User: The target is a ferredoxin from Eubacteriales: MKTLAELAEIREKNKNKIALRHGLNNIRIVVGMGTCGIAAGARDVLGTFVDEINGTDLIETVTVTQSGCMGDCENEPVVQIIMPEKETVTYVHMNADKAKEVVSQHIKGGCPVAEYMKK
The starting nanobody, numbered sequentially along its chain, is: QVQLVESGGGLVQPGGSLRLSCAASGFTFDDYALYWVRQAPGKGPEWLSHMLSFRPSAKYTDSVKGRFTISRDNAKNTLYLQMNSLKPDDTAVYYCVAIDFGIAIQSYWGQGTQVTVSS

Here is the predicted structure of the unmutated complex.
Amino acid sequence: MKTLAELAEIREKNKNKIALRHGLNNIRIVVGMGTCGIAAGARDVLGTFVDEINGTDLIETVTVTQSGCMGDCENEPVVQIIMPEKETVTYVHMNADKAKEVVSQHIKGGCPVAEYMKK
Amino acid sequence: QVQLVESGGGLVQPGGSLRLSCAASGFTFDDYALYWVRQAPGKGPEWLSHMLSFRPSAKYTDSVKGRFTISRDNAKNTLYLQMNSLKPDDTAVYYCVAIDFGIAIQSYWGQGTQVTVSS
């Protein structure tokens, strides 16, 4: 039986591992959550990314976050993919089906989905 | 004061069942990804299951699919993990984790509850 002190130490170690993965080798998916984006379905896009990542081996390497308005309401829902040592890719007019394609082709396959990219 | 408190762990024989509870105080689960995470001795954390407040479905890692069920009770602000068909390999400390979607990711971890599966 682990003591309370031992459990607290394990908990702190796991928090540190999450923080390190967030800043180092993680792929970040950022969903814009401004008022215009929420009206255009940004929550559904966010949820689809989380569902596609979790329950797979991608949970160790991919982090899904949201931001406020990205200053681009005309193109919402807007999604940015940030990979280590690569230029940020910005997708526009996203929806749940497109989010699945981005996970399959870009996140897993390494090939950005040019059709959805901001011009 | 934000707190997550797990309960329901214990000693159980192989093939048995347990239900874990995670009571939240100081916040609601509304804008968080909710997880059950376990850590066996000498191993890294295993992210078992997640649930989102704005979607009805839950997701599971392959090792627990079909045996574990995540659920929530919004009135009690409580997350649950029903664990069936338990195996010795399920022996671990189980944590409830809430992770927001902010750019500077904030995570809240419970203190953990021990589950031991042995004959």

Expert: Every structure and binding effect discussed here is computed rather than measured.

User: Is H50F/F101N/I103Y in the nanobody likely to hurt the interaction?

Expert: Yes, it likely hurts badly. In CDR2, H50 hydrogen-bonds to target D51 and N54, which phenylalanine cannot do. In CDR3, F101 packs against target L46, V50, T65 and Q66, and I103's backbone bonds to target H22. The mutant has no reliable pose, so the damage cannot be apportioned.

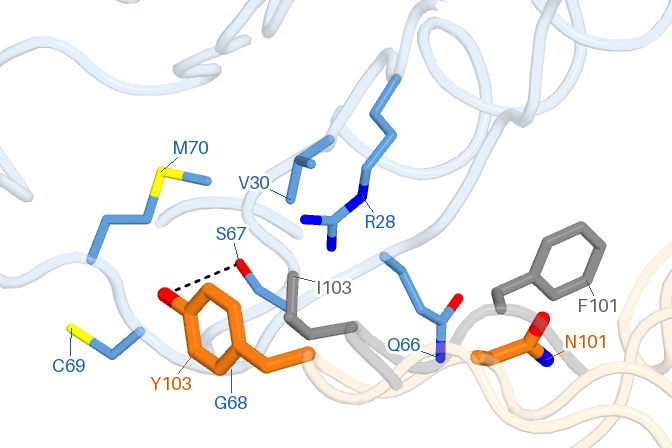
F101N/I103Y near target R28, Q66 and M70, with old side chains gray, new ones orange and target residues blue. These views use one predicted model apiece and draw its polar contacts as dashes; the text goes by what most predictions agree on, which may be fewer bonds.

User: Is H50V/F101S tolerated without loss of affinity?

Expert: No, predicted affinity falls sharply, and the placement is uncertain. Valine cannot make H50's hydrogen bonds, and serine is probably too small and polar for the hydrophobic patch under F101.

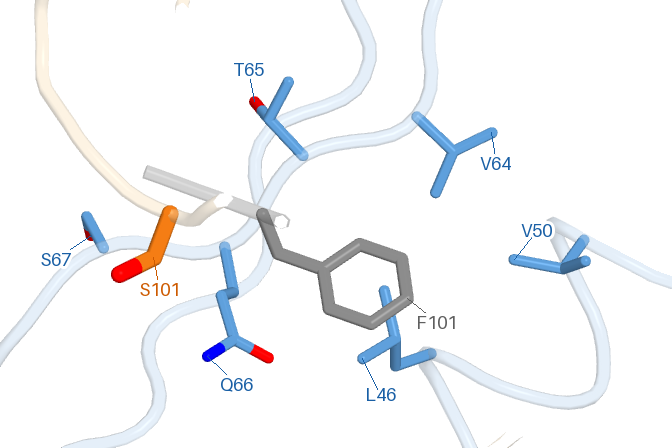
F101S near target L46, V50 and Q66.

User: Is L52F/R55H/G102L beneficial, detrimental or neutral?

Expert: Strongly detrimental in the prediction, with no dependable pose. Binder L52 lies against target G47 and V50, while G102 only grazes the target. Shorter, mostly uncharged histidine probably cannot replace R55's salt bridges to target D44 and D51.

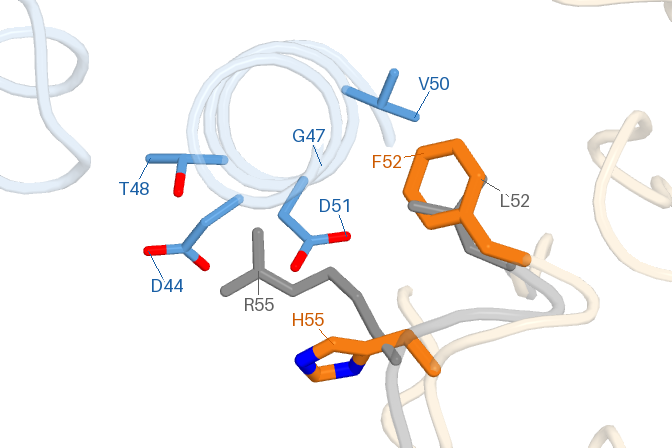
R55H/L52F, overlaid on the earlier pose, near target D44, G47 and D51.

User: Will F54L/G102D/I103L bind worse?

Expert: Yes, it is predicted to bind far worse and finds no settled position. The CDR2 ring of F54 covers target R43, L46 and G47. Leucine may cover that helix less well, though the two CDR3 changes could also be responsible.

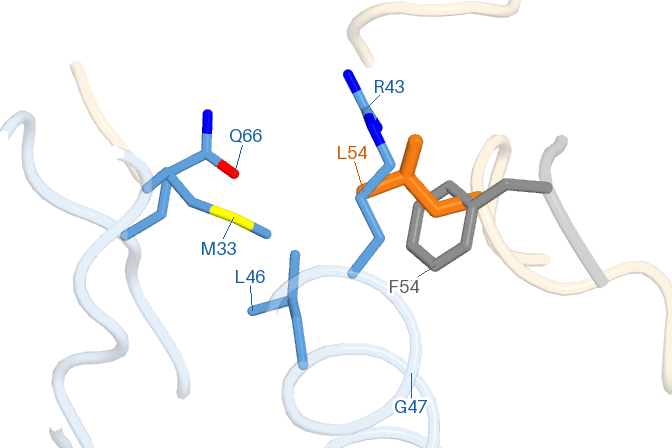
F54L, overlaid on the earlier pose, near target R43, L46 and G47.

User: Would F101Q/G102Q/I103N strengthen the grip?

Expert: No, the modelled grip weakens, and the pose is unreliable. Three neighboring CDR3 residues turn polar, plausibly costing F101's hydrophobic contact with target L46 and V50. The starting nanobody remains the working design.

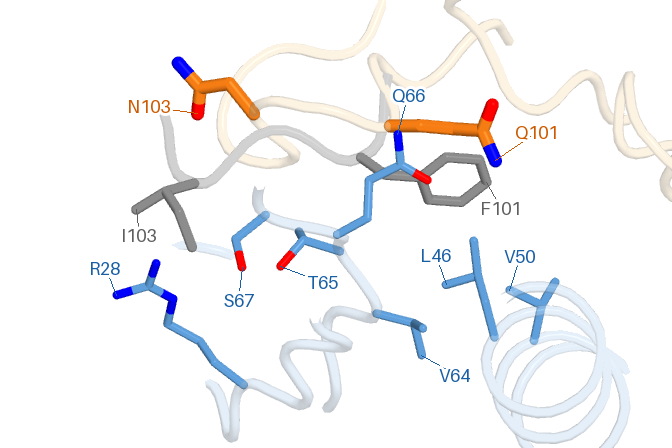
F101Q/I103N near target R28, L46, V50 and Q66.

User: Is D31H/S57D/I105G likely to hurt?

Expert: No, it should help, and it becomes the working design. Binder I105 packs against target H22, T63 and T65, whereas glycine offers a backbone hydrogen bond to H22. In CDR1, H31 gives up D31's salt bridge to target R43, and in CDR2, D57 makes no lasting contact. The pose shifts, and binder R55 loses its bridge to target D44. With so much lost, the contacts do not explain the gain.

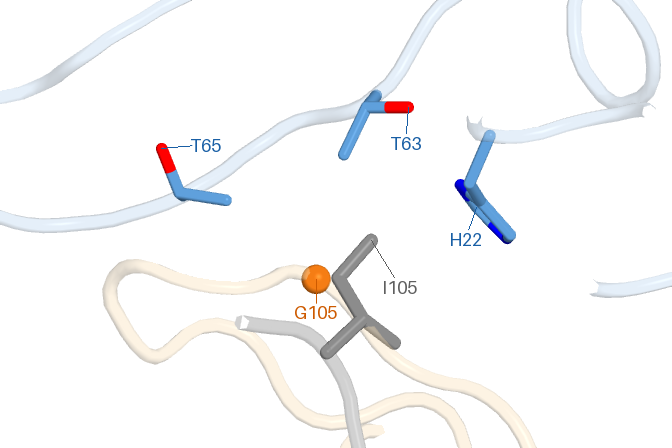
I105G near target H22, T63 and T65.

User: Is G102L/S107L tolerated?

Expert: No, predicted affinity drops. L102 gains packing on target Q66, but L107 trades serine's hydrogen bond to target R21 for a backbone bond to target A19, and the pose moves. Leucine may be too bulky at 107, although neither change is tested alone.

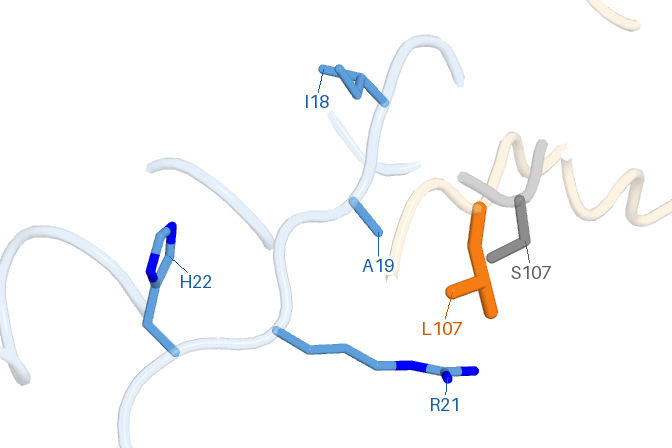
S107L near target I18, A19 and R21.

User: Which label fits F101L/G102E: beneficial, detrimental or neutral?

Expert: Beneficial, as computed, and both changes carry forward. L101 keeps phenylalanine's packing and backbone bond with target Q66, though not its contact with target L46. E102 packs on Q66, which glycine only brushes. That may help, but L102 packs there too in a weaker mutant, so the contact alone is no guarantee.

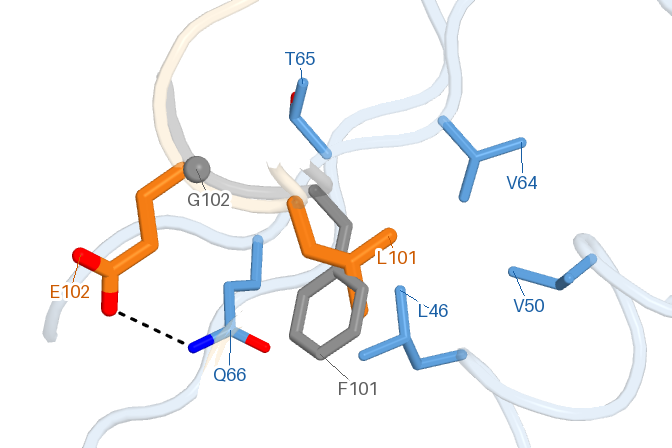
F101L/G102E near target L46, V50 and Q66.

User: Will H50T/K59H/L101Y bind worse?

Expert: Yes, worse in the prediction, with a shifted pose. Y101 reaches target L46, and H59 in CDR2 adds a hydrogen bond to target N54. However, T50 keeps only histidine's bond to N54, losing its packing there and its bond to target D51, which may outweigh those gains.

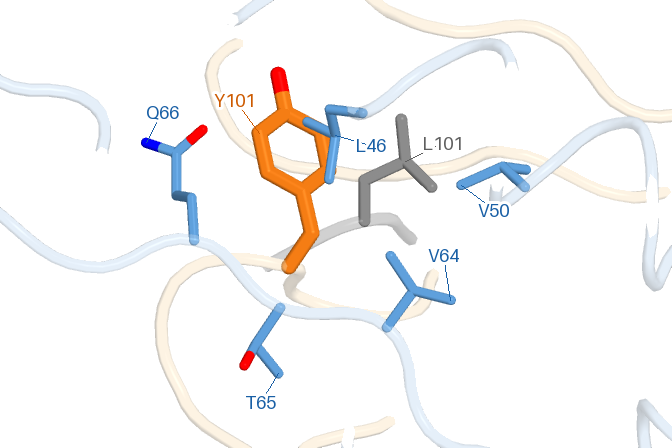
L101Y near target L46, V50 and Q66.

User: Would D57S/E102G/G105I strengthen the grip?

Expert: No, the computed grip is much weaker, with no trustworthy pose. All three changes restore starting residues. Glycine removes E102's packing on target Q66, and isoleucine may no longer fit beside target H22 and T63.

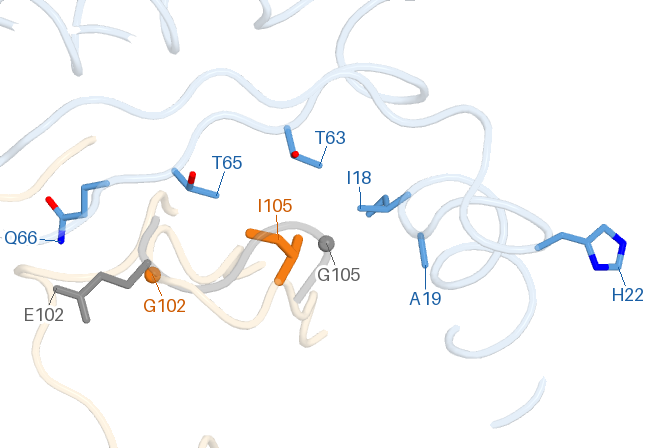
G105I/E102G near target H22, T63 and Q66.

User: Is Y35L/R55N/K59L likely to hurt?

Expert: Yes, it likely hurts severely, and no clear pose emerges. Y35 in CDR1 rests on target I59, while R55 forms a salt bridge with target D51 and K59 packs against it. Removing both positive charges beside that aspartate is a plausible cause.

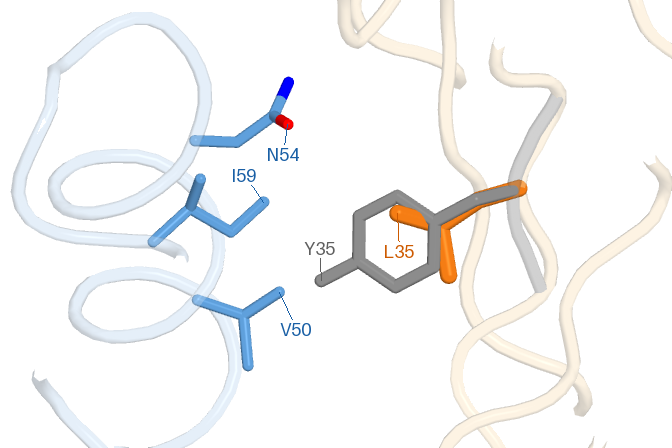
Y35L, overlaid on the earlier pose, near target V50, N54 and I59.

User: Is F29S/A33V/G105D tolerated?

Expert: Yes, predicted affinity even improves greatly, making this the working design. Where G105 only skims the surface, D105 forms a salt bridge with target R28, packs and hydrogen-bonds with target H22, and bonds to target R21's backbone. In CDR1, V33 gains packing on target V50, while position 29 stays out of contact. The pose shifts, bringing binder H31 against target R43 and Q66. Aspartate seems well matched to its basic pocket, but the three changes share the credit.

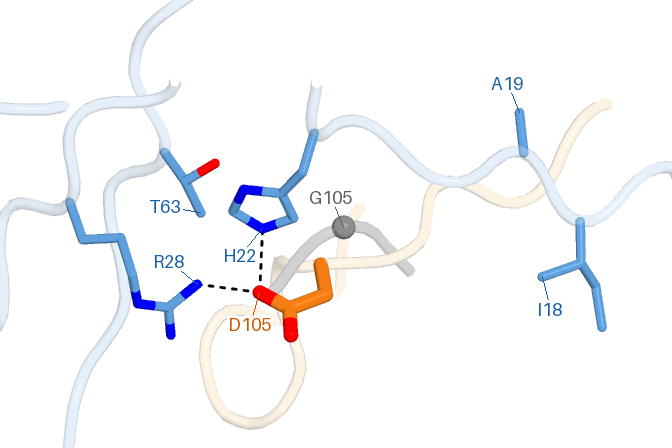
G105D near target H22, R28 and T63.

User: Is L101Q/D105G/Q106L beneficial, detrimental or neutral?

Expert: Highly detrimental, by prediction. Q101 keeps the backbone bond to target Q66 but loses the packing on target L46 and V50 that leucine makes in the current pose. G105 forfeits the bonds to target R21, H22 and R28, and L106 hardly reaches target I18, where Q106 packs. Several CDR3 anchors apparently loosen together.

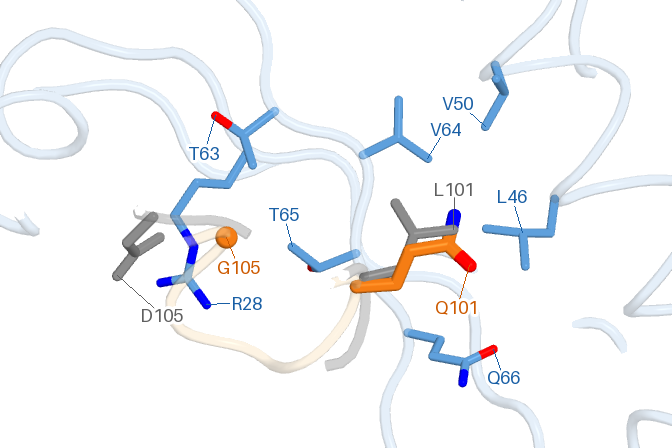
L101Q/D105G near target R28, L46, V50 and Q66.

User: Will L34M/D57S/Q106V bind worse?

Expert: No, it is predicted to bind about equally, and the working design stays. Binder positions 34 and 57 make no lasting contact either way, and V106 packs on target I18 as glutamine does. Binder R55 regains its bridge to target D44, while binder H31 loses packing on target R43.

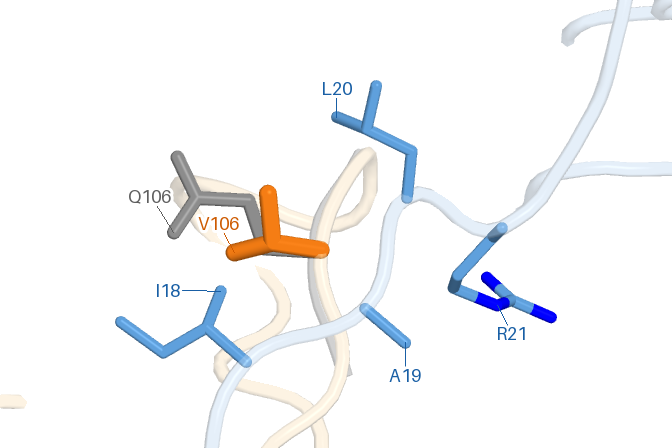
Q106V near target I18, A19 and R21.

User: Would K59I/S107G strengthen the grip?

Expert: No, the modelled grip weakens. I59 still packs on target D51, but without lysine's charge. S107 bonds to target A19's backbone and packs on target R21, whereas glycine bonds to target I18 instead. Binder I99 and D105 also lose contact with R21, suggesting that CDR3 slips along this strand.

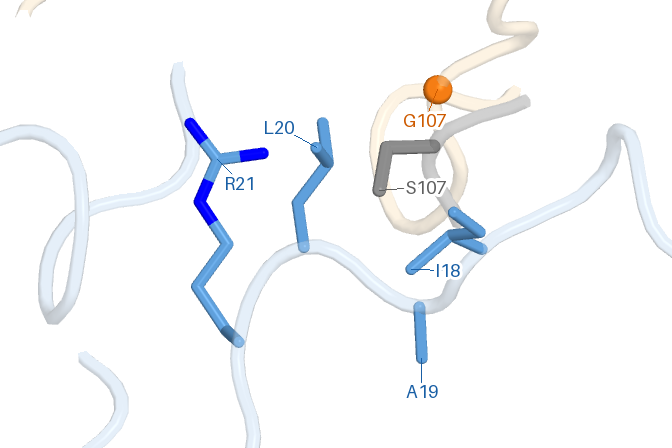
S107G near target I18, A19 and R21.

User: Is L52F/S107K likely to hurt?

Expert: Yes, it likely hurts a great deal. F52 keeps leucine's contacts with target G47 and V50 and adds D51, but neighboring binder F54 lifts off G47. K107 loses serine's hold on target A19 and R21, and binder Y35 loses its hydrogen bond to target N54. Either larger side chain may crowd the interface.

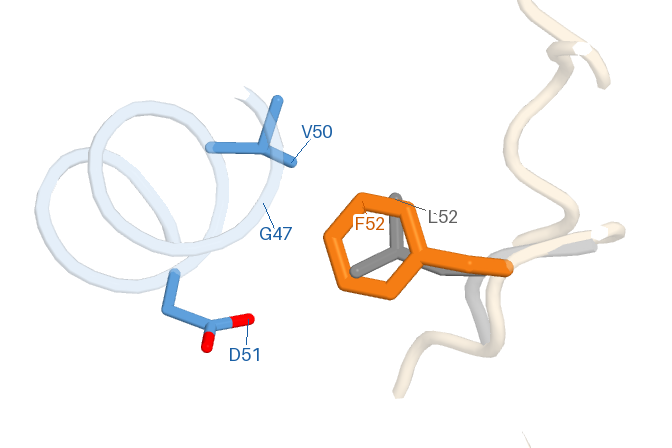
L52F near target G47, V50 and D51.

User: Is Y35E/R55Q/K59T tolerated?

Expert: No, predicted affinity falls steeply, leaving no credible pose. Y35 packs and hydrogen-bonds with target N54, and R55 and K59 meet target D51. Adding an acid while removing both positive charges probably suits this acidic helix poorly.

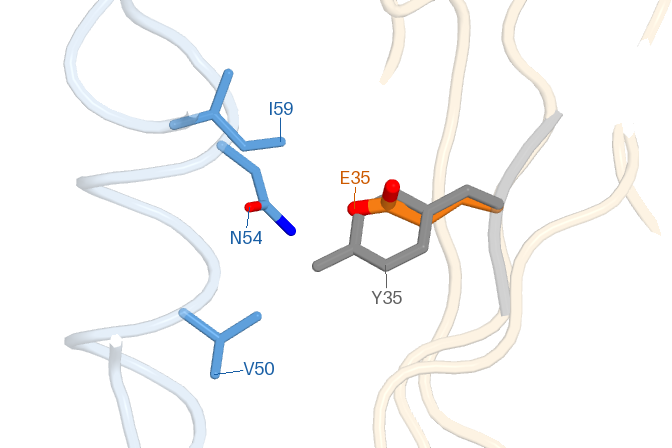
Y35E, overlaid on the earlier pose, near target V50, N54 and I59.

User: Which design is best overall?

Expert: The working design, which carries F29S/D31H/A33V/S57D/F101L/G102E/I105D, is predicted to bind far better than the start, with a confidently modelled interface: QVQLVESGGGLVQPGGSLRLSCAASGFTSDHYVLYWVRQAPGKGPEWLSHMLSFRPDAKYTDSVKGRFTISRDNAKNTLYLQMNSLKPDDTAVYYCVAIDLEIADQSYWGQGTQVTVSS

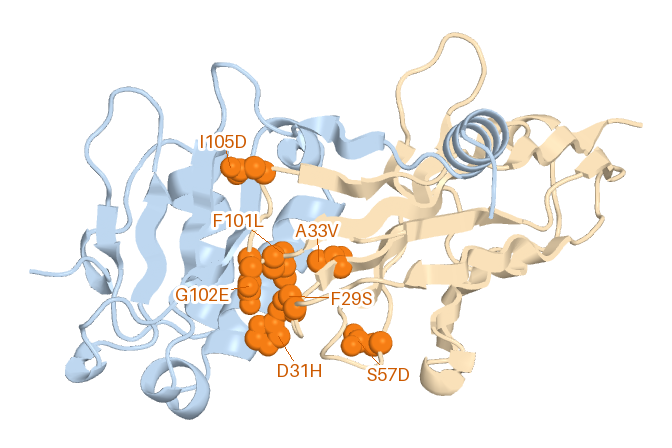
The final complex, with the target pale blue, the binder pale orange and side chains that differ from the start as orange spheres.

User: What does this target want from a binder?

Expert: Along the target helix from R43 to N54, the predictions favor hydrophobic cover over L46, G47 and V50, supplied by binder V33, L52, F54 and L101. They also favor hydrogen-bonding side chains, binder Y35 and H50, at target N54, and positive ones, binder R55 and K59, beside target D51. Binder H31 and E102 rest against target Q66.

In CDR3, they favor an acid at 105 facing target H22 and R28, and serine at 107 against target A19 and R21, with backbone bonds holding the loop to the target's strands. Binder positions 34, 57 and 106 appear more forgiving.

The predictions argue against small or polar residues at binder position 101, replacing H50, removing the positive charges near target D51, adding bulk at 52, and swapping S107 for glycine or something large. Because every mutant combines changes, each of these preferences is an inference.